The target is an SsgA family sporulation and cell division regulator from Nonomuraea typhae. The site lies along a helix near its C-terminus, together with neighboring loops and strands. The binder is a 78-residue minibinder that faces this site with two helices and parts of two strands.

Target sequence: MREVTISQGLTMWTARHGDGGLHAWLHFDVDEPFEVELELLLDGSTFVSWVFDRSLLARGAEEPAGEGRVRIAPHVVPGFLLLELYLAGEGAEPIRCSASALVIADFVARTHVAAPLELAEGLAAVELEDFLVGLLGEGAA

Starting binder: SYVELVQRRLKAVLAARGHYFELEDDETVVIIELEDGEVYFGFRPADSDPDDYEATPISEMSASEVRRAVLEAARLLR

Predicted structure:
Amino acid sequence: MREVTISQGLTMWTARHGDGGLHAWLHFDVDEPFEVELELLLDGSTFVSWVFDRSLLARGAEEPAGEGRVRIAPHVVPGFLLLELYLAGEGAEPIRCSASALVIADFVARTHVAAPLELAEGLAAVELEDFLVGLLGEGAA
Amino acid sequence: SYVELVQRRLKAVLAARGHYFELEDDETVVIIELEDGEVYFGFRPADSDPDDYEATPISEMSASEVRRAVLEAARLLR
């Protein structure tokens, strides 16, 4: 049994911050192999994060895709992705930013080395079978 | 895919055992139901109105969401 956490720092550029961009991180935990966390540092001191299926990073790199409060699409400028990040409970405009497509693709590749999709799905299928056996055996209340 | 597997397997179990299941502890209720050929997951607090929940078809869920739902339902079976 092995625990692996992968973290990748990256810069996110917005039109409103036209300087060096915002500091962000992508996180992956092999024990949660279907998801990633995007963490963003706002105003130098406030962290906000979004958790979504890691497949969104690959899908959004090819064509516009979304899951919950995260939308990702190819940028018109090759080598970049557009992200729209919605804040919970505010009703405010999303954070619209861009990031290196290469950095994100490398992160995704590293998650697949650490937790290959076939292995992740196989382990989840065992969990499903355990649940189904329990459900089928449920007859005594 | 995992999502397709869950849908196929749960659909078969629900067809055989009944189209509606509630799994609960003293805090949480997970609802699993088969409607019009689709499997749905629903969640509500145990002390909420039994009819006041939203059910989501598996076809609209990501693998991470489905896995989380399966694990939560499995926890409640105990």

All structures and binding outcomes here come from computation, and none has been measured. Every change is made in the binder, and each mutant is built from and compared with the best design so far.

## Mutant 1

Does A63N help or hurt?

It helps, by prediction. In the binder's second helix, N63 touches target F34 and makes a backbone hydrogen bond to target D53, just as alanine did. A small polar side chain is plausible beside an aspartate, but the contacts do not explain the gain. A63N is carried forward.

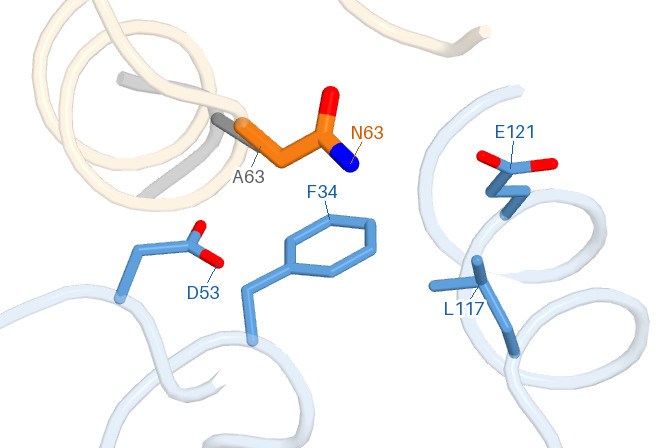
A63N is shown near target F34, D53, L117 and E121, with the old side chain gray, the new one orange and target residues blue. These views use one predicted model apiece and draw its polar contacts as dashes; a bond that most other predictions lack is treated as absent in the text.

## Mutant 2

What happens to affinity for the target when L5H/R17M/F21I is introduced?

Predicted affinity holds about steady. In the first helix, H5 keeps target A125 but loses L128. M17 gives up arginine's hydrogen bond to the backbone of target L136 and lies against L135 and L136. On the first strand, I21 still touches target L135. Nonpolar contact with these leucines may offset the losses. The changes are not kept.

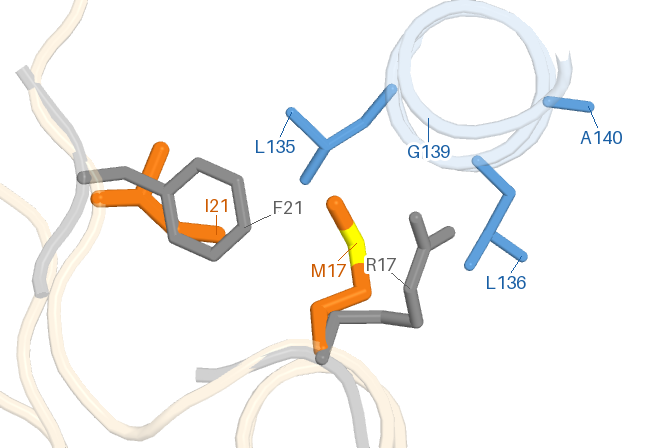
R17M and F21I are shown with target L135, L136, G139 and A140.

## Mutant 3

Does R9L/N63V/R67P improve complementarity with the target?

No, predicted binding worsens greatly, and the model cannot place the binder reliably. R9, in the first helix, had formed a salt bridge with target E129, and R67, in the second, had paired with target E32 and E127. Neither replacement carries a charge, and proline may also disrupt the helix. N63V undoes the earlier gain's asparagine, but no single change can be blamed.

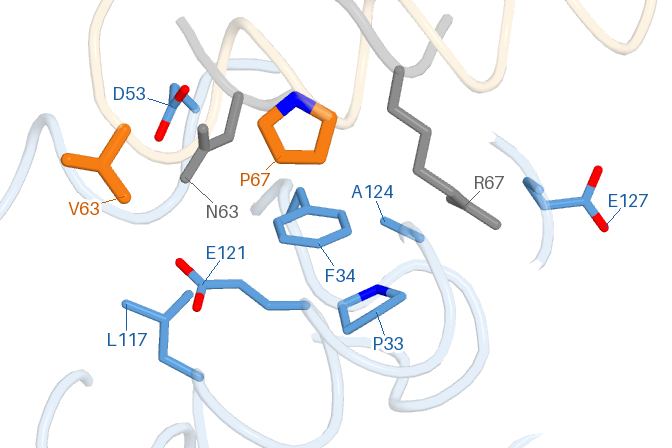
R67P and N63V are shown with target F34, D53, E121 and E127.

## Mutant 4

Is L10W/E65R/V70Y an improvement over the best design so far?

No, it is a large predicted step backward. W10 extends from the first helix over target F131, L132 and L135. In the second helix, R65 removes a like-charge pairing with target E67 but finds no lasting partner, while Y70 trades target F131 for hydrogen bonds to E127 and the A124 backbone. Binder L5, V13 and L23 lose hydrophobic contacts, suggesting that the larger rings disturb a close fit.

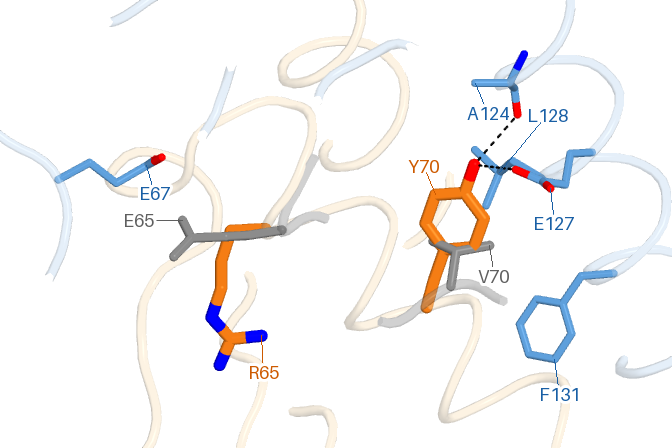
V70Y and E65R are shown with target E67, A124, E127, L128 and F131.

## Mutant 5

How does L23F/R67Y/L77H bind compared with the best design so far?

It is predicted to bind more weakly. F23, on the first strand, adds target L135 to its contact with F131. Y67 stays against target F34 but loses the salt bridges to E32 and E127. Near the binder's C-terminus, H77 hydrogen-bonds to the backbone of target G134 while leaving F131 and L135. Either loss could contribute. These changes are dropped.

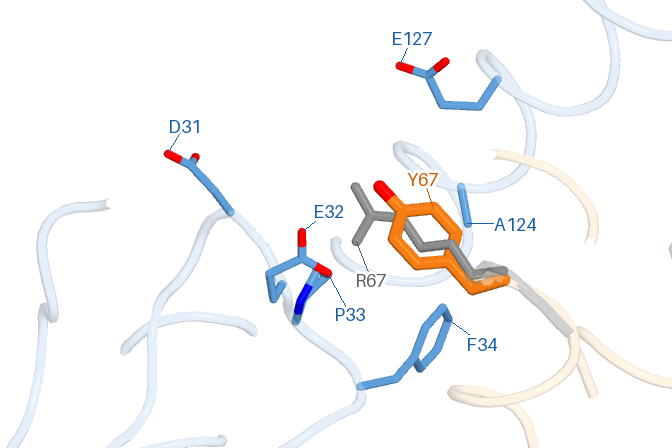
R67Y is shown with target E32, F34, A124 and E127.

## Mutant 6

Does R17M/S62I/S64E/L77F help or hurt?

It hurts badly in the prediction, which yields no dependable bound arrangement. S62, in the loop before the second helix, had hydrogen-bonded to target E67, which an isoleucine side chain cannot do. S64E puts an acid where serine lay against target E35 and D53, so repulsion is plausible. L77F adds bulk beside target F131, while R17M has already appeared in a neutral combination.

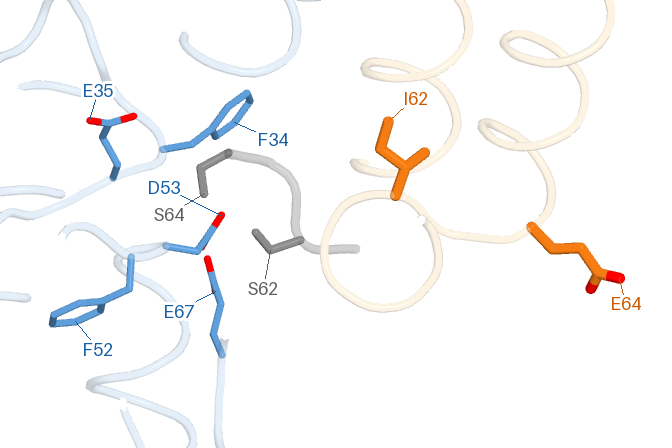
S64E and S62I are laid onto the earlier design's pose, beside target F34, E35, D53 and E67.

## Mutant 7

What happens to affinity when S1H/R9Q/R17Q/I32V is introduced?

Predicted affinity falls. Q9 keeps target L132 but loses L128 and the salt bridge to E129. Q17 still touches target L136 without bonding to its backbone. On the second strand, the shorter V32 only grazes target F131, and the N-terminal residue remains marginal to the interface. Several losses may add up, so their shares are unknown.

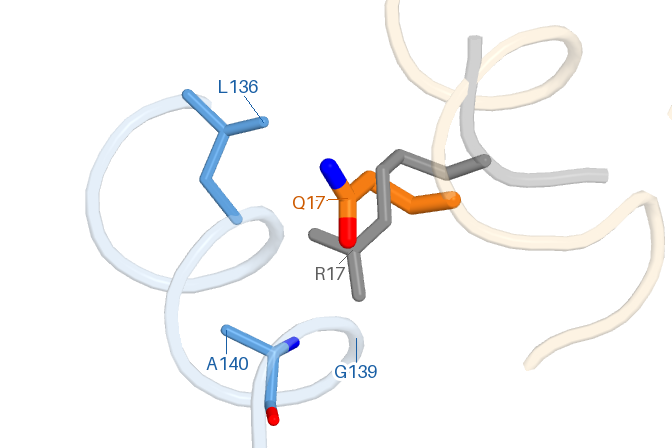
R17Q is shown with target L136, G139 and A140.

## Mutant 8

Does L10I/L23I/R67K/A73W improve the fit to the target?

No, predicted binding worsens sharply. K67 preserves arginine's salt bridges, but I10 and I23 lose their hold on target L132 and F131, respectively. W73, in the second helix, spreads across target F131, L132 and L135, while binder R17, F21 and I32 lose contacts. The tryptophan may displace neighbors that already cover this patch well.

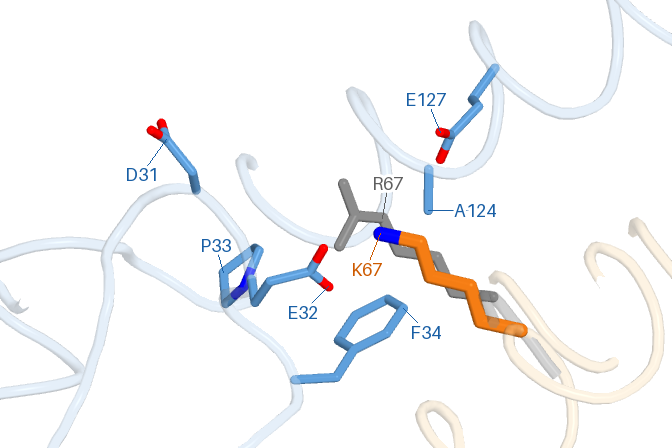
R67K is shown with target E32, F34, A124 and E127.

## Mutant 9

Is S64N an improvement over the best design so far?

No, it is a major step backward in predicted binding. Serine lay against target F34, E35 and D53, with a backbone hydrogen bond to D53. Asparagine engages only E35. Binder N63 now bonds to target D53 without using its backbone, and binder S62 loses target D53 and E67. This single change suggests that even modest extra bulk unseats the start of the second helix.

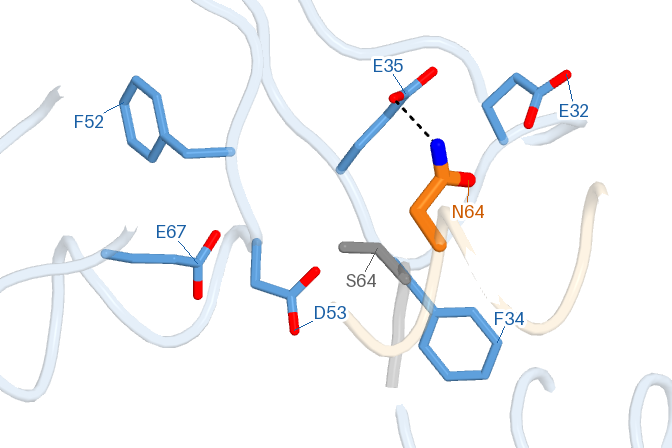
S64N is shown with target F34, E35, F52, D53 and E67.

## Mutant 10

How does Y2A/S62R/S64K/R67V bind compared with the best design so far?

It is predicted to bind far more weakly, with no trustworthy placement on the target. Y2A removes a first-helix ring that touched target F34 and A124, and R67V removes the charge facing target E32 and E127. Basic residues at 62 and 64 might seem suited to the acids nearby, but their length may be too much for the space. The effects cannot be separated.

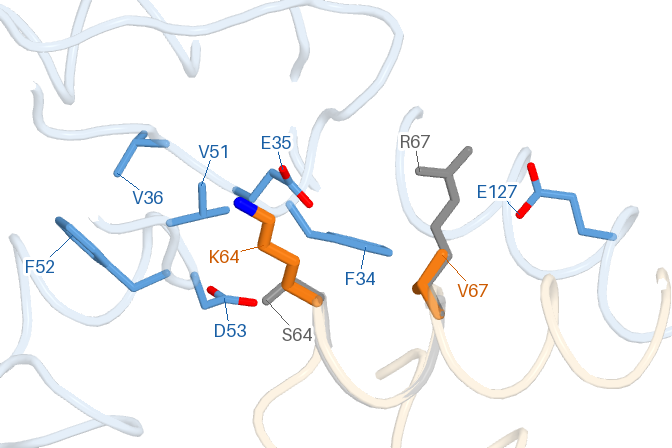
R67V and S64K are laid onto the earlier design's pose, beside target F34, E35, D53 and E127.

## Mutant 11

Does V6I/N63L/A74L help or hurt?

It hurts considerably, according to the model. I6 still touches target L128, and L74 adds target D130 to its contact with F131. L63 keeps target F34 but loses the backbone hydrogen bond to D53. The first helix also loses contacts with target F34, A125 and L128, so the added bulk may shift the binder.

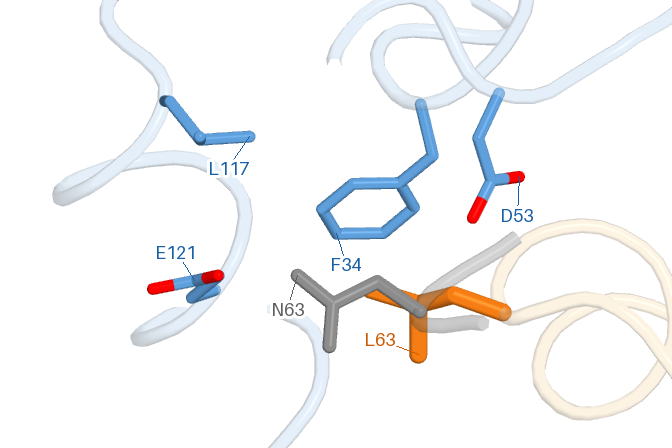
N63L is shown with target F34, D53, L117 and E121.

## Mutant 12

What happens to affinity when S62E/S64D/R67F/L71K is introduced?

Predicted affinity falls steeply. E62 gains a salt bridge to target R59 but sits near target D53. D64 keeps its backbone hydrogen bond while bringing negative charge close to target E35 and D53. F67 exchanges salt bridges for broad contact around target F34, and K71 pairs with target E32. Repulsion among the acids plausibly outweighs the new attractions.

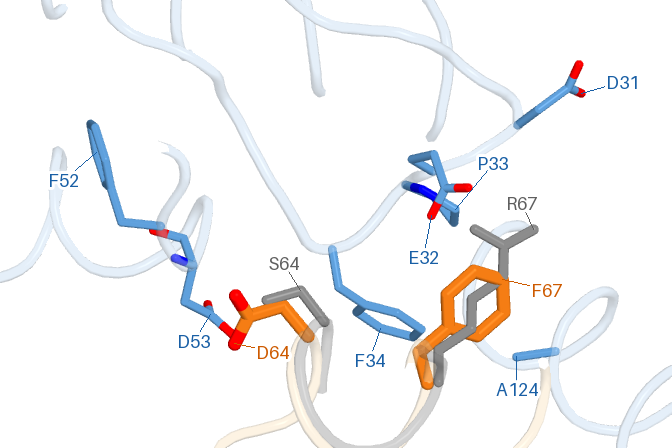
S64D and R67F are shown with target E32, P33, F34, D53 and A124.

## Mutant 13

Does F21W/S64A/L71R improve complementarity with the target?

Yes, predicted binding improves. W21 keeps target L135 and reaches E138. The small A64 preserves the backbone hydrogen bond to target D53. In the second helix, L71 had merely touched target E127, whereas R71 forms salt bridges with both E32 and E127. That charge match is an appealing explanation, though this mutant does not isolate it. All three changes are carried forward.

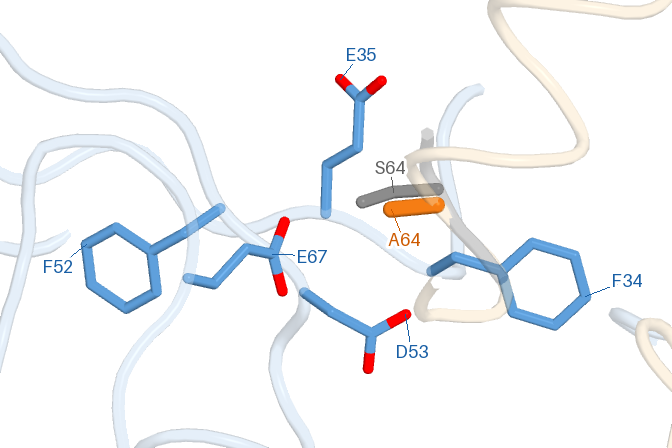
S64A is shown with target F34, E35, F52, D53 and E67.

## Mutant 14

Is Y2F an improvement over the best design so far?

No, it is predicted to be on par. Phenylalanine keeps the contacts with target F34 and A124, and losing a backbone hydrogen bond with target E121 has no evident cost. The tyrosine hydroxyl appears dispensable. The change is not adopted here.

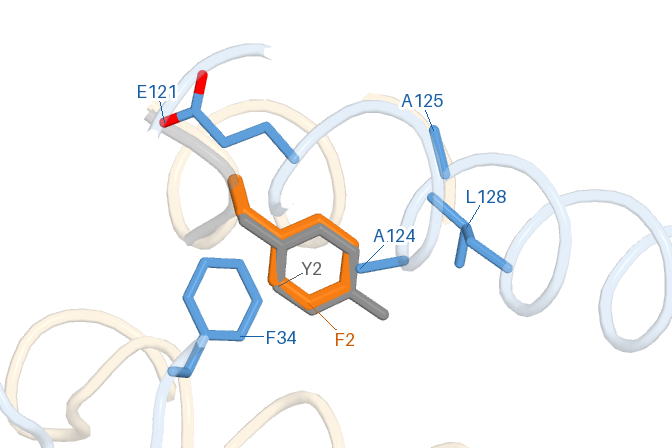
Y2F is shown with target F34, E121, A124, A125 and L128.

## Mutant 15

How does Y2F/R17K/E65Q/R67H bind compared with the best design so far?

It is predicted to bind more tightly. K17 retains the hydrogen bond to the backbone of target L136. Q65 still touches target E67 but no longer brings a like charge. H67 keeps target F34 and A124 and replaces arginine's salt bridges with a hydrogen bond to target E127, perhaps affordable because binder R71 pairs with the same acids. Y2F was neutral alone, so the gain probably comes from among the other changes. All four are carried forward.

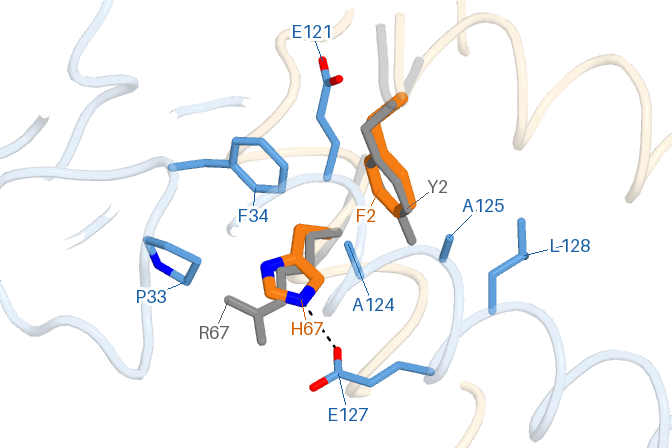
R67H and Y2F are shown with target F34, E121, A124 and E127.

## Mutant 16

Does V13I/A64I/A73Q help or hurt?

It hurts greatly in the prediction. I13, in the first helix, keeps target L132, L135 and L136, and Q73 still meets target F131. I64 adds target F52, but the backbone hydrogen bonds from binder 63 and 64 to target D53 disappear, along with the contacts of binder S62. The resemblance to S64N points toward crowding at 64, although the other changes may contribute.

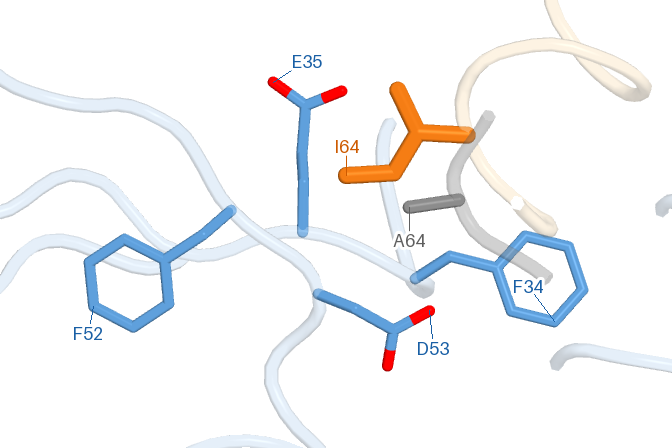
A64I is shown with target F34, E35, F52 and D53.

## Mutant 17

What happens to affinity when N63R is introduced?

Predicted affinity falls. Arginine gains salt bridges to target D53 and E121, yet loses the backbone hydrogen bond to D53 and approaches the positive target R54. Binder F2, S62 and Q65 each lose a contact too. The new charge pairs apparently cannot repay the loss of close seating, so N63 stays.

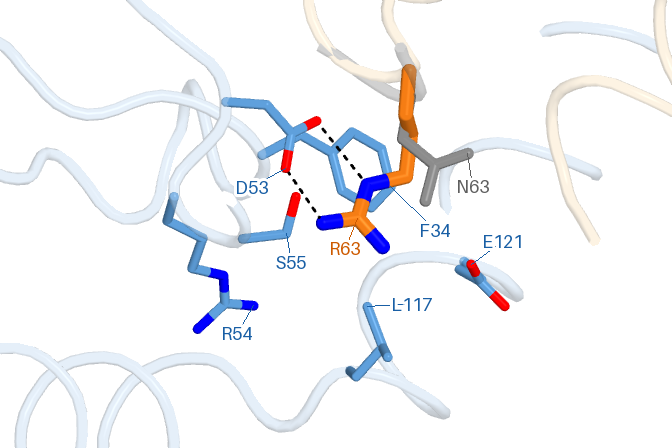
N63R is shown with target F34, D53, R54 and E121.

## Mutant 18

Does R71F improve complementarity with the target?

No, predicted binding worsens. Arginine had salt bridges to target E32 and E127 and a hydrogen bond to the backbone of target D31. Phenylalanine can make none of these and finds no stable contact. This single change supports a positive, hydrogen-bonding side chain at 71, and R71 stays.

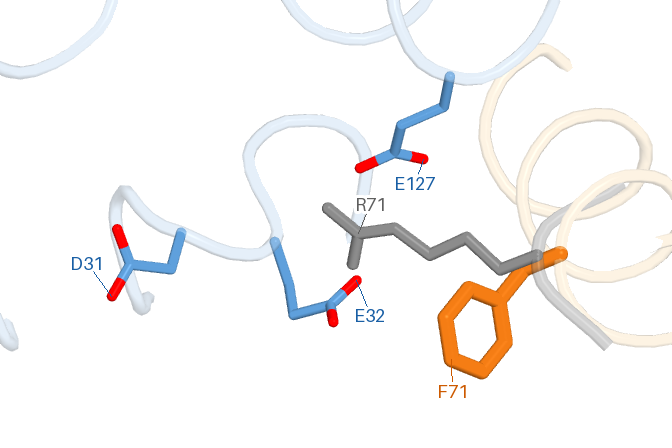
R71F is shown with target D31, E32 and E127.

## The resulting design

The best design overall is mutant 15, which carries Y2F/R17K/F21W/A63N/S64A/E65Q/R67H/L71R. It is predicted to bind far better than the starting binder, and its interface is modelled with confidence.

Final binder: SFVELVQRRLKAVLAAKGHYWELEDDETVVIIELEDGEVYFGFRPADSDPDDYEATPISEMSNAQVHRAVREAARLLR

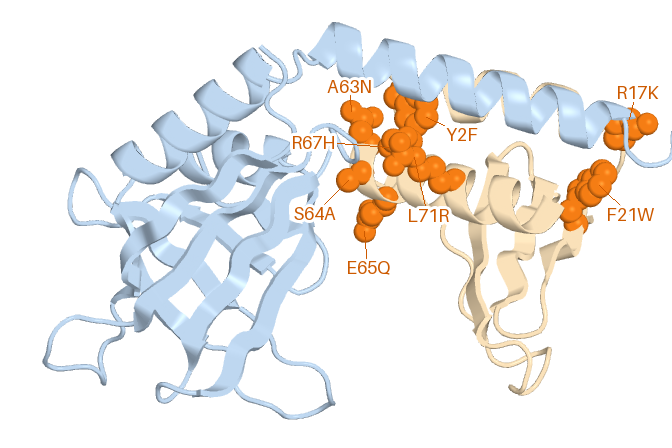
The final complex is shown with the target pale blue, the binder pale orange and side chains that differ from the start as orange spheres.

## What this target wants

The predictions favor close nonpolar coverage of target L128, F131, L132, L135 and L136, supplied by binder L5, V6, V13, W21, L23, I32, V70, A73, A74 and L77. Binder F2 covers target F34 and A124, where tyrosine does about as well. Mutants with large rings at 10, 70 or 73 fare poorly, though each also carries other changes.

At the start of the second helix, the predictions favor compact residues that preserve the backbone hydrogen bonds to target D53: serine at 62, asparagine at 63, and alanine or serine at 64. Every mutant with a larger residue at 64 does far worse. Acids at 62 and 64 and arginine at 63 are also best avoided.

Around the target's acidic edge, the favored design pairs R71 with target E32 and E127, R9 with E129, and R68 with E35, with the most direct evidence for R71. It places neutral Q65 beside target E67, H67 against target F34 and E127, and K17 at the backbone of target L136. Across these predictions, a new contact seldom pays if it dislodges the contacts around it.